# Redesigning a nanobody against an NHLP leader peptide family protein

The target is an NHLP leader peptide family natural product from Gammaproteobacteria.

Target sequence: MPLHENWQKMSSELHRVIAQAWLEPDFAEKLKKDPKTTITEFTNGDVFFAEGERVEVDATTFSWRIVQAQDNPLEAVTVIPVPPKPADVTTEELKQWAEEDNGEFSRRFKASCC

Starting nanobody, numbered sequentially along the chain: QVQLQESGGGLVQAGGSLRLSCAASERTFSTYGMGWFRQGPGKEREFAAAITSTGGSTYYADSVKGRFTISRDNDKNTVYLQMNSLKPDDTAVYYCAAGRYPKRSTLRNPELYTYWGQGTQVTVSS

This is the structural model for those sequences.
Amino acid sequence: MPLHENWQKMSSELHRVIAQAWLEPDFAEKLKKDPKTTITEFTNGDVFFAEGERVEVDATTFSWRIVQAQDNPLEAVTVIPVPPKPADVTTEELKQWAEEDNGEFSRRFKASCC
Amino acid sequence: QVQLQESGGGLVQAGGSLRLSCAASERTFSTYGMGWFRQGPGKEREFAAAITSTGGSTYYADSVKGRFTISRDNDKNTVYLQMNSLKPDDTAVYYCAAGRYPKRSTLRNPELYTYWGQGTQVTVSS
């Protein structure tokens, strides 16, 4: 299953989602309440989730991950990182990243997977 | 369910100016990127100008760059195309189009836009 192509596209779209959430509080609230619908709409379907897929938002990390559900170890949960907005990011930078990831997001907020 | 209505077209002499308007029937207009496309006689429809939903970026076809300016007024749910230094080659039906949350790189692609106006004729005489 060639999932590697989707990871790059999904990562780039996720950066746009995070930037939009930092830019617009109403979007951030929608994302928290219903991440599947919000992400699918924002990305015009380029990122979508299975009907029964569990998706949660985590404000403490930059890492997208798939974990076991605590209440059912046979289920997976996709965890979407939406960390707090950094103090030194400008509104203009946020608009640019929400419109399209240009690689600056990754360089600046590279997930230290460690 | 978004209705778009263009206005401001007409006949103008070369070197003249026109301002097109496109009014949208949508309360969440600020989530839409807006584009202007045009189709000249016997030609395919082509991209003219676009503006992102945030208003942070504008884009123009090379043939209109420096002469046309796209802008938006979210309070009035309206996008504008100011056309200066008009040439006979600018003669076309101009279409307004709307697409939700478009990426910057796809704003020139008409397939991104879900809603289209009926068009307004611009005729530039010599």

Every structure here is computed, and every judgment about binding is inferred from those models rather than measured.

## CDR2 and CDR3 at the target's helices

The model suggests that arginine in place of Thr52 (CDR2), with serine in place of Arg100 (CDR3), leaves affinity lower than before. Thr52 hydrogen-bonds to the target's Glu99, while Arg100 forms a salt bridge with the target's Glu41 and a backbone hydrogen bond to its Asn44. The mutant has no reliable placement, so either crowding at 52 or the missing charge at 100 could be responsible. The starting nanobody remains the working design.

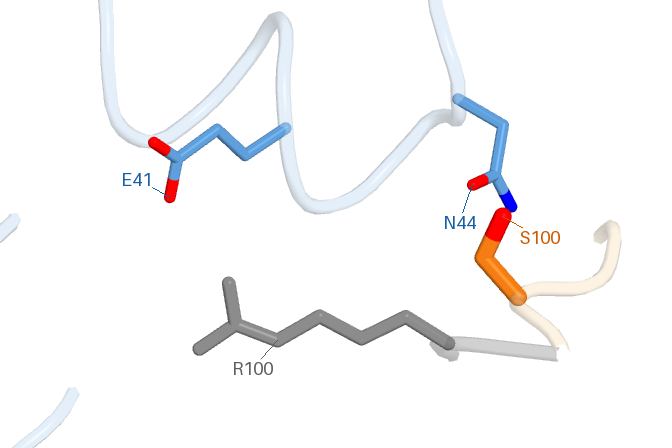
Serine in place of Arg100, overlaid on the earlier pose near the target's Glu41 and Asn44, with the old side chain gray, the new one orange and target residues blue. Throughout, dashed lines are the polar contacts of just the one model drawn; the text follows the consensus of the predictions, so the two can differ.

The predicted verdict on lysine in place of both Thr54 and Ser57, in CDR2, is reduced binding. Both original residues hydrogen-bond to the target's Glu99; Thr54 also rests against the target's Lys95, and Ser57 bonds to its Gln96. Lysines might seem to suit a glutamate, but they also bring positive charge toward Lys95. The model cannot settle on a pose, and neither is kept.

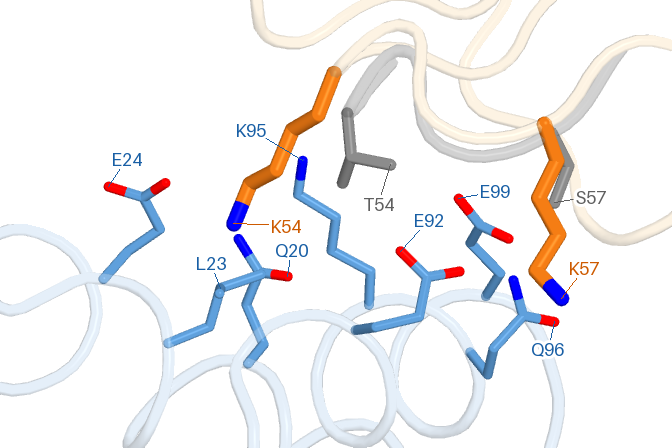
Lysines in place of Thr54 and Ser57, overlaid on the earlier pose near the target's Lys95, Gln96 and Glu99.

If I had to sum up the prediction for aspartate in place of Thr54 and alanine in place of Tyr101 (CDR3) in a word, it'd be worse. Tyr101 lies against the target's Phe42 and makes a backbone hydrogen bond to its Asn44. Alanine removes the ring, while aspartate puts a negative charge beside the target's Glu99. Either could hurt, and no dependable pose emerges to separate them. Both are dropped.

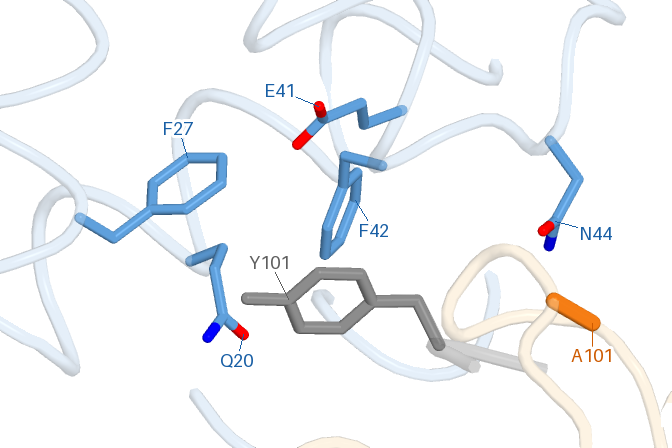
Alanine in place of Tyr101, overlaid on the earlier pose near the target's Phe42 and Asn44.

## Around the target's Lys95 and Glu99

The model suggests that serine in place of Thr52, with valine in place of Gly55 (CDR2), leaves affinity higher than before. Serine retains the hydrogen bond to the target's Glu99. Where glycine had no lasting contact, valine sits against the target's Lys95 and Glu99 and adds a backbone hydrogen bond to Glu99.

The binder's Ser57 loses its bond to that glutamate, and its Lys103 no longer nestles against the target's Glu13. Valine's added surface is a plausible source of the gain, though the replacements aren't tested separately. This mutant becomes the working design.

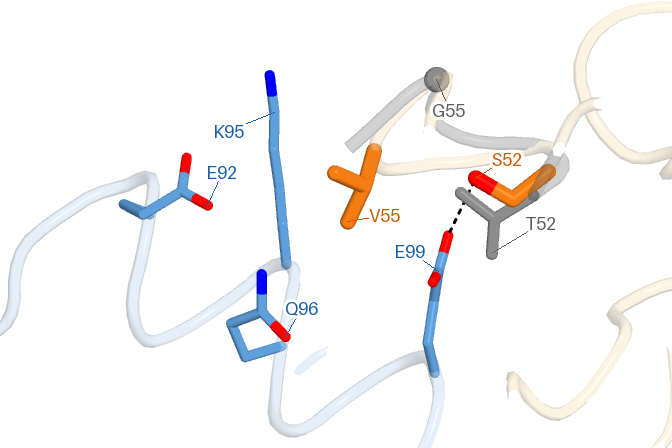
Serine in place of Thr52 and valine in place of Gly55, near the target's Lys95, Gln96 and Glu99.

The computed verdict on glycine in place of Ser105, in CDR3, is reduced binding. Serine hydrogen-bonds to the target's Glu100 through both side chain and backbone. Glycine has no hydroxyl and makes a loop more flexible, either of which might explain why the mutant finds no convincing pose. Ser105 stays.

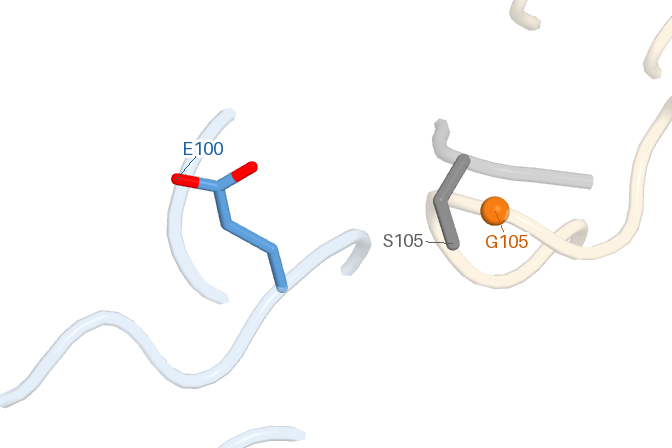
Glycine in place of Ser105, near the target's Glu100.

In a word, the prediction for isoleucine in place of Ser52 and histidine in place of Arg104 (CDR3) is worse, and by a lot. Arg104 forms a salt bridge and a backbone bond with the target's Glu99, and also bonds to its Gln96 and Glu100. Histidine is shorter and mostly uncharged, and isoleucine cannot supply Ser52's side-chain bond to Glu99. With no trustworthy pose, I can't divide the blame. Neither is kept.

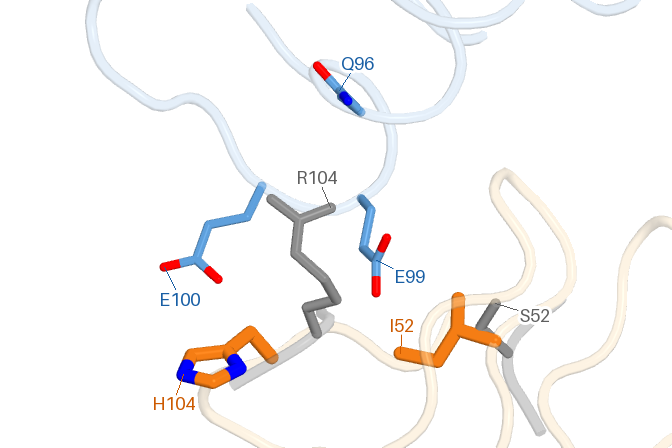
Isoleucine in place of Ser52 and histidine in place of Arg104, near the target's Gln96, Glu99 and Glu100.

The model suggests that leucine in place of Thr54 leaves affinity much higher than before. Threonine offered a hydrogen bond to the target's Glu99. Leucine reaches the target's Leu23, lies along its Lys95 and Glu99, and bonds to Glu99 through the backbone. The binder's neighboring Ser53 also gains side-chain and backbone bonds to Glu99.

Lysine and glutamate have hydrocarbon stems below their charged tips, so with Leu23 they probably form a greasier patch than the sequence suggests. Leu54 joins the working design.

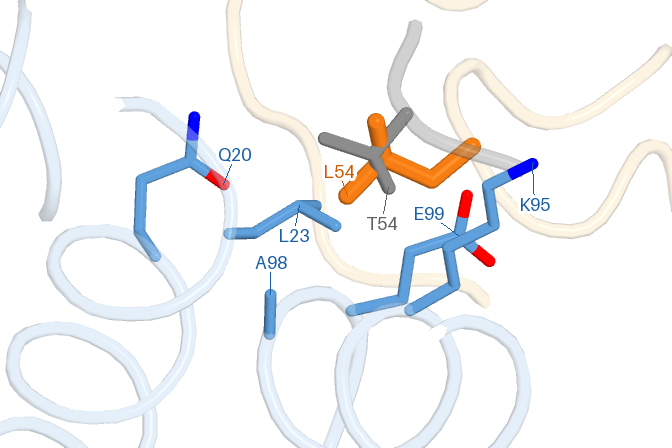
Leucine in place of Thr54, near the target's Leu23, Lys95 and Glu99.

The predicted verdict on leucine in place of Val55 is essentially unchanged binding. Both side chains touch the target's Lys95, Gln96 and Glu99, and both residues make the backbone bond to Glu99. Elsewhere, the binder's Ser53 loses its side-chain bond to Glu99 and its Arg104 loses one to Gln96. The extra carbon appears to reach nothing new, so valine stays.

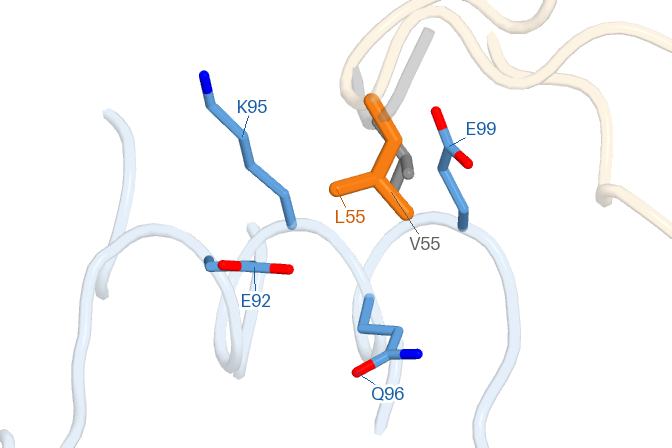
Leucine in place of Val55, near the target's Lys95, Gln96 and Glu99.

My one-word summary of the prediction for arginine in place of Ser52 is worse, by a wide margin. Serine's small hydroxyl bonds to the target's Glu99, and arginine could in principle form a salt bridge there, yet the model cannot place the complex with any certainty. Since this is the only replacement, I infer that the position lacks room for a long side chain, however suitable its charge. Ser52 stays.

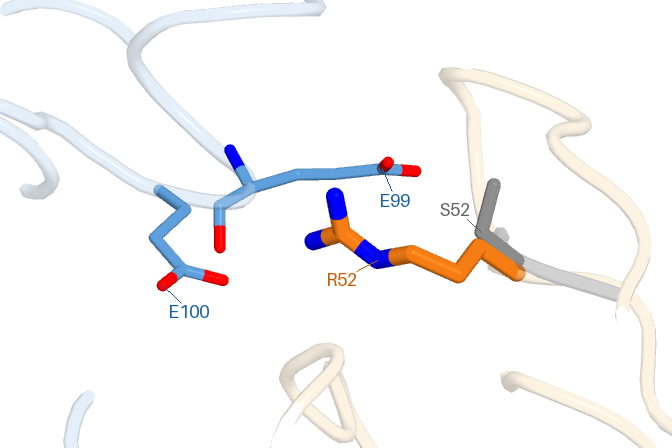
Arginine in place of Ser52, overlaid on the earlier pose near the target's Glu99 and Glu100.

The model suggests that isoleucine in place of Leu54, with leucine in place of Val55, leaves affinity lower than before. Isoleucine touches the target's Lys95, Ala98 and Glu99, but loses Leu23 and the backbone bond to Glu99. Leu55 matches valine's contacts. The binder's Ser53 lets go of Glu99 and its Arg104 loses a bond to Gln96, although its Lys103 and Arg104 now meet the target's Glu100.

Leu55 alone was about neutral, which points to isoleucine: branching close to the backbone may be the wrong shape here. Both are dropped.

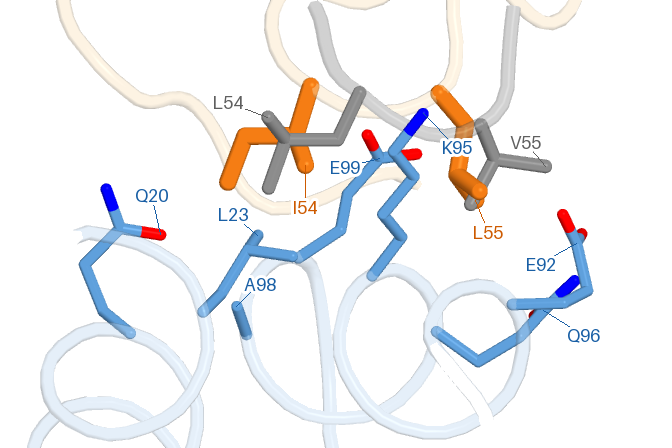
Isoleucine in place of Leu54 and leucine in place of Val55, near the target's Leu23, Lys95, Ala98 and Glu99.

## CDR3 and its CDR2 neighbors

The computed verdict on leucine in place of Arg104 and lysine in place of Thr114, both in CDR3, is improved binding. Leucine gives up arginine's salt bridge with the target's Glu99 and its bonds to Gln96, but still lies against Glu99 and keeps their backbone-to-backbone bond. The binder's Ser105 switches from the target's Glu100 to its Asp101, and the binder's Val55 loses side-chain contact with Glu99. Position 114 makes no persistent contact before or after.

The contacts don't clearly explain the gain, and neither replacement can take sole credit, but the salt bridge looks dispensable. Both enter the working design.

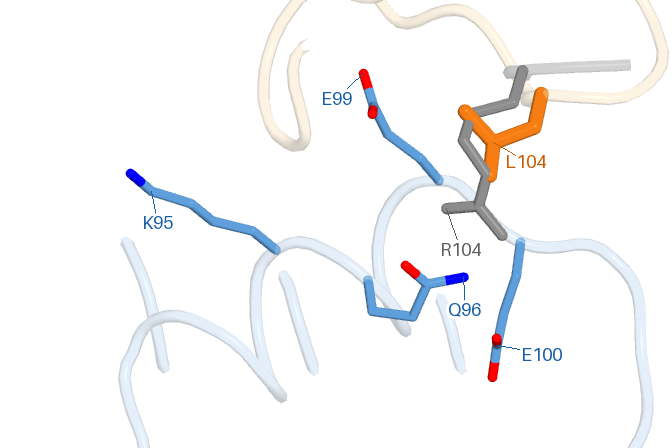
Leucine in place of Arg104, near the target's Gln96, Glu99 and Glu100.

Put in a word, the prediction for arginine in place of Ser52 and histidine in place of Pro102 (CDR3) is worse, and greatly so. Ser52 bonds to the target's Glu99, whereas Pro102 only grazes its Arg16 and Glu99. No credible pose results. Arg52 already caused a large predicted loss alone, so this says little about histidine. Neither is kept.

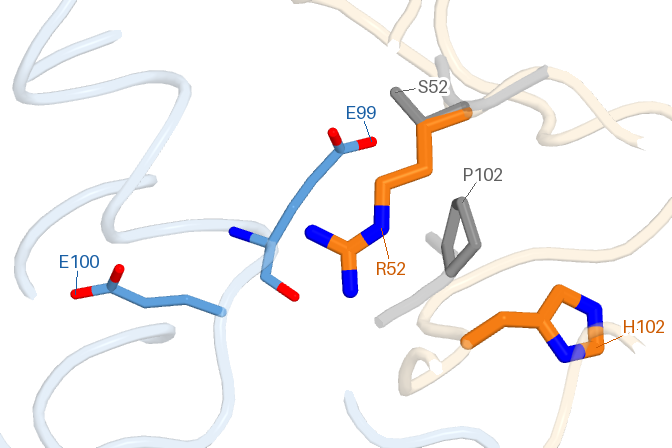
Arginine in place of Ser52 and histidine in place of Pro102, overlaid on the earlier pose near the target's Glu99 and Glu100.

The model suggests that tyrosine in place of Arg100 leaves affinity far lower than before, and it yields no reliable pose. In the working design, Arg100's only steady contact is a backbone hydrogen bond to the target's Asn44, which tyrosine could also make. The contacts therefore don't explain the loss, though arginine may help through loop shape or longer-range attraction to this acidic target. Arg100 stays.

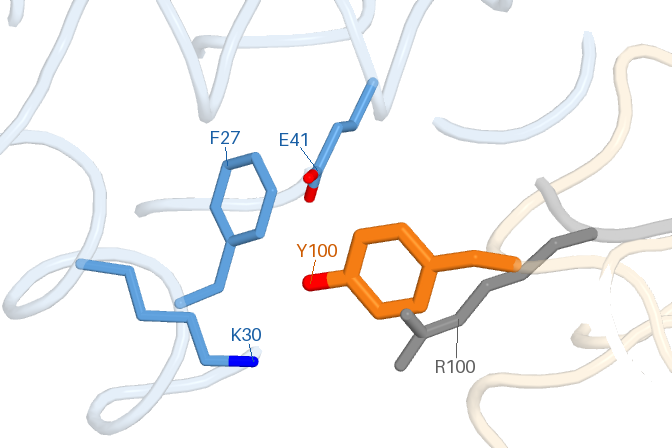
Tyrosine in place of Arg100, near the target's Phe27, Lys30 and Glu41.

The predicted verdict on arginine in place of both Leu54 and Tyr101 is sharply reduced binding. Leu54 covers the target's Leu23, Lys95 and Glu99, and Tyr101 meets its Phe42. Both hydrophobic contacts would now have to accommodate a charge, which may be why the model finds no settled arrangement. Their separate costs are unknown, and both replacements are dropped.

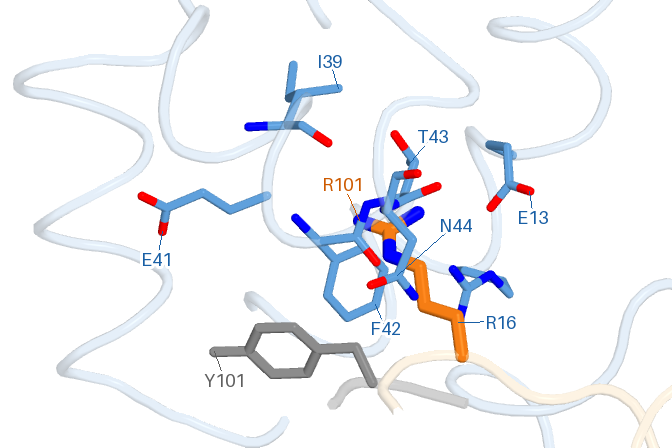
Arginine in place of Tyr101, overlaid on the earlier pose near the target's Glu41, Phe42 and Asn44.

If I had to sum up the prediction for lysine in place of Ser53 (CDR2) and threonine in place of Arg100 in a word, it'd be worse, by a long way. Lys53 keeps the backbone bond to the target's Glu99 but loses serine's side-chain bond. Thr100 merely brushes the target's Glu41, Phe42 and Asn44, and the binder's positions 100 and 101 both lose their backbone bonds to Asn44.

The binder's Ser105 also releases the target's Asp101, while its Val55 regains contact with Glu99. Both loops seem to loosen, so either replacement may contribute. Neither is kept.

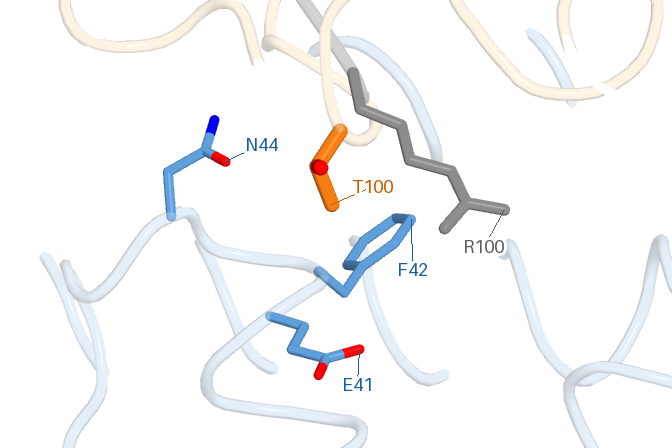
Threonine in place of Arg100, near the target's Glu41, Phe42 and Asn44.

## The contacts with the target's Leu23, Phe42 and Glu99

The model suggests that aspartate in place of Leu54, with serine in place of Tyr101, leaves affinity far lower than before. Short polar side chains are probably poor substitutes for leucine against the target's Leu23 and tyrosine against its Phe42, and aspartate may also repel the target's Glu99. The pose is too uncertain to check this, and the working design stands.

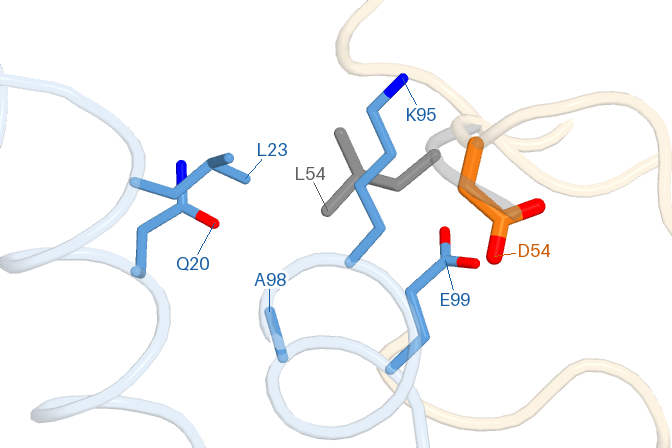
Aspartate in place of Leu54, overlaid on the earlier pose near the target's Leu23, Lys95 and Glu99.

The computed verdict on threonine in place of Ser52 and glycine in place of Val55 is greatly reduced binding. Thr52 only skims the target's Glu99, without serine's hydrogen bond. Gly55 loses valine's contacts with the target's Lys95 and Gln96 and its backbone bond to Glu99. The binder's Leu54 and Leu104 both slip off Glu99, with Leu104 meeting the target's Glu100 instead.

These replacements restore the starting residues, so Ser52 and Val55, as a pair, appear to help seat the leucines added later. They stay.

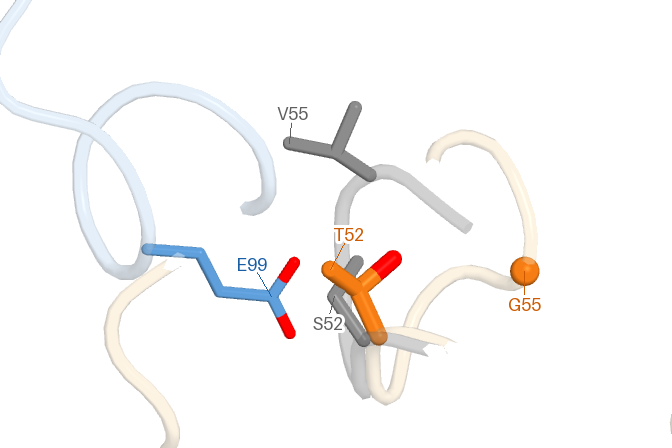
Threonine in place of Ser52 and glycine in place of Val55, near the target's Glu99, with the old binder overlaid on the new pose.

## What this target wants from a binder

The best design overall carries Ser52, Leu54, Val55, Leu104 and Lys114 in place of the starting residues. It is predicted to bind far better than the starting nanobody, with moderate confidence in the modelled interface.

Final sequence: QVQLQESGGGLVQAGGSLRLSCAASERTFSTYGMGWFRQGPGKEREFAAAISSLVGSTYYADSVKGRFTISRDNDKNTVYLQMNSLKPDDTAVYYCAAGRYPKLSTLRNPELYKYWGQGTQVTVSS

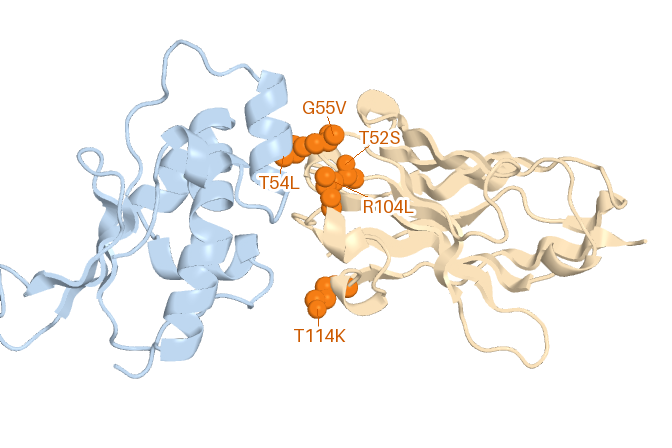
The whole final complex, with the target pale blue, the binder pale orange and side chains that differ from the start as orange spheres.

The predictions favor an interface centered on the target's helical Glu99. In the binder's CDR2, that means small hydroxyl side chains at 52 and 53 to bond with it, leucine at 54 to reach the target's Leu23, and valine or leucine at 55 against its Lys95 and Gln96.

In CDR3, they favor keeping Arg100 and an aromatic Tyr101 beside the target's Asn44 and Phe42, Lys103 paired with its Glu13, and Ser105 bonded to its Asp101. Leucine serves at 104, at least alongside Lys114, and preserves the backbone bond to Glu99.

They argue against arginine at 52, tyrosine at 100 and glycine at 105. Charges at 54, isoleucine at 54 and loss of the ring at 101 also look unfavorable, although those come only from combined replacements. Despite the target's many acidic residues, the models favor close-fitting hydrophobic side chains and hydrogen bonds around Glu99 over added positive charge there.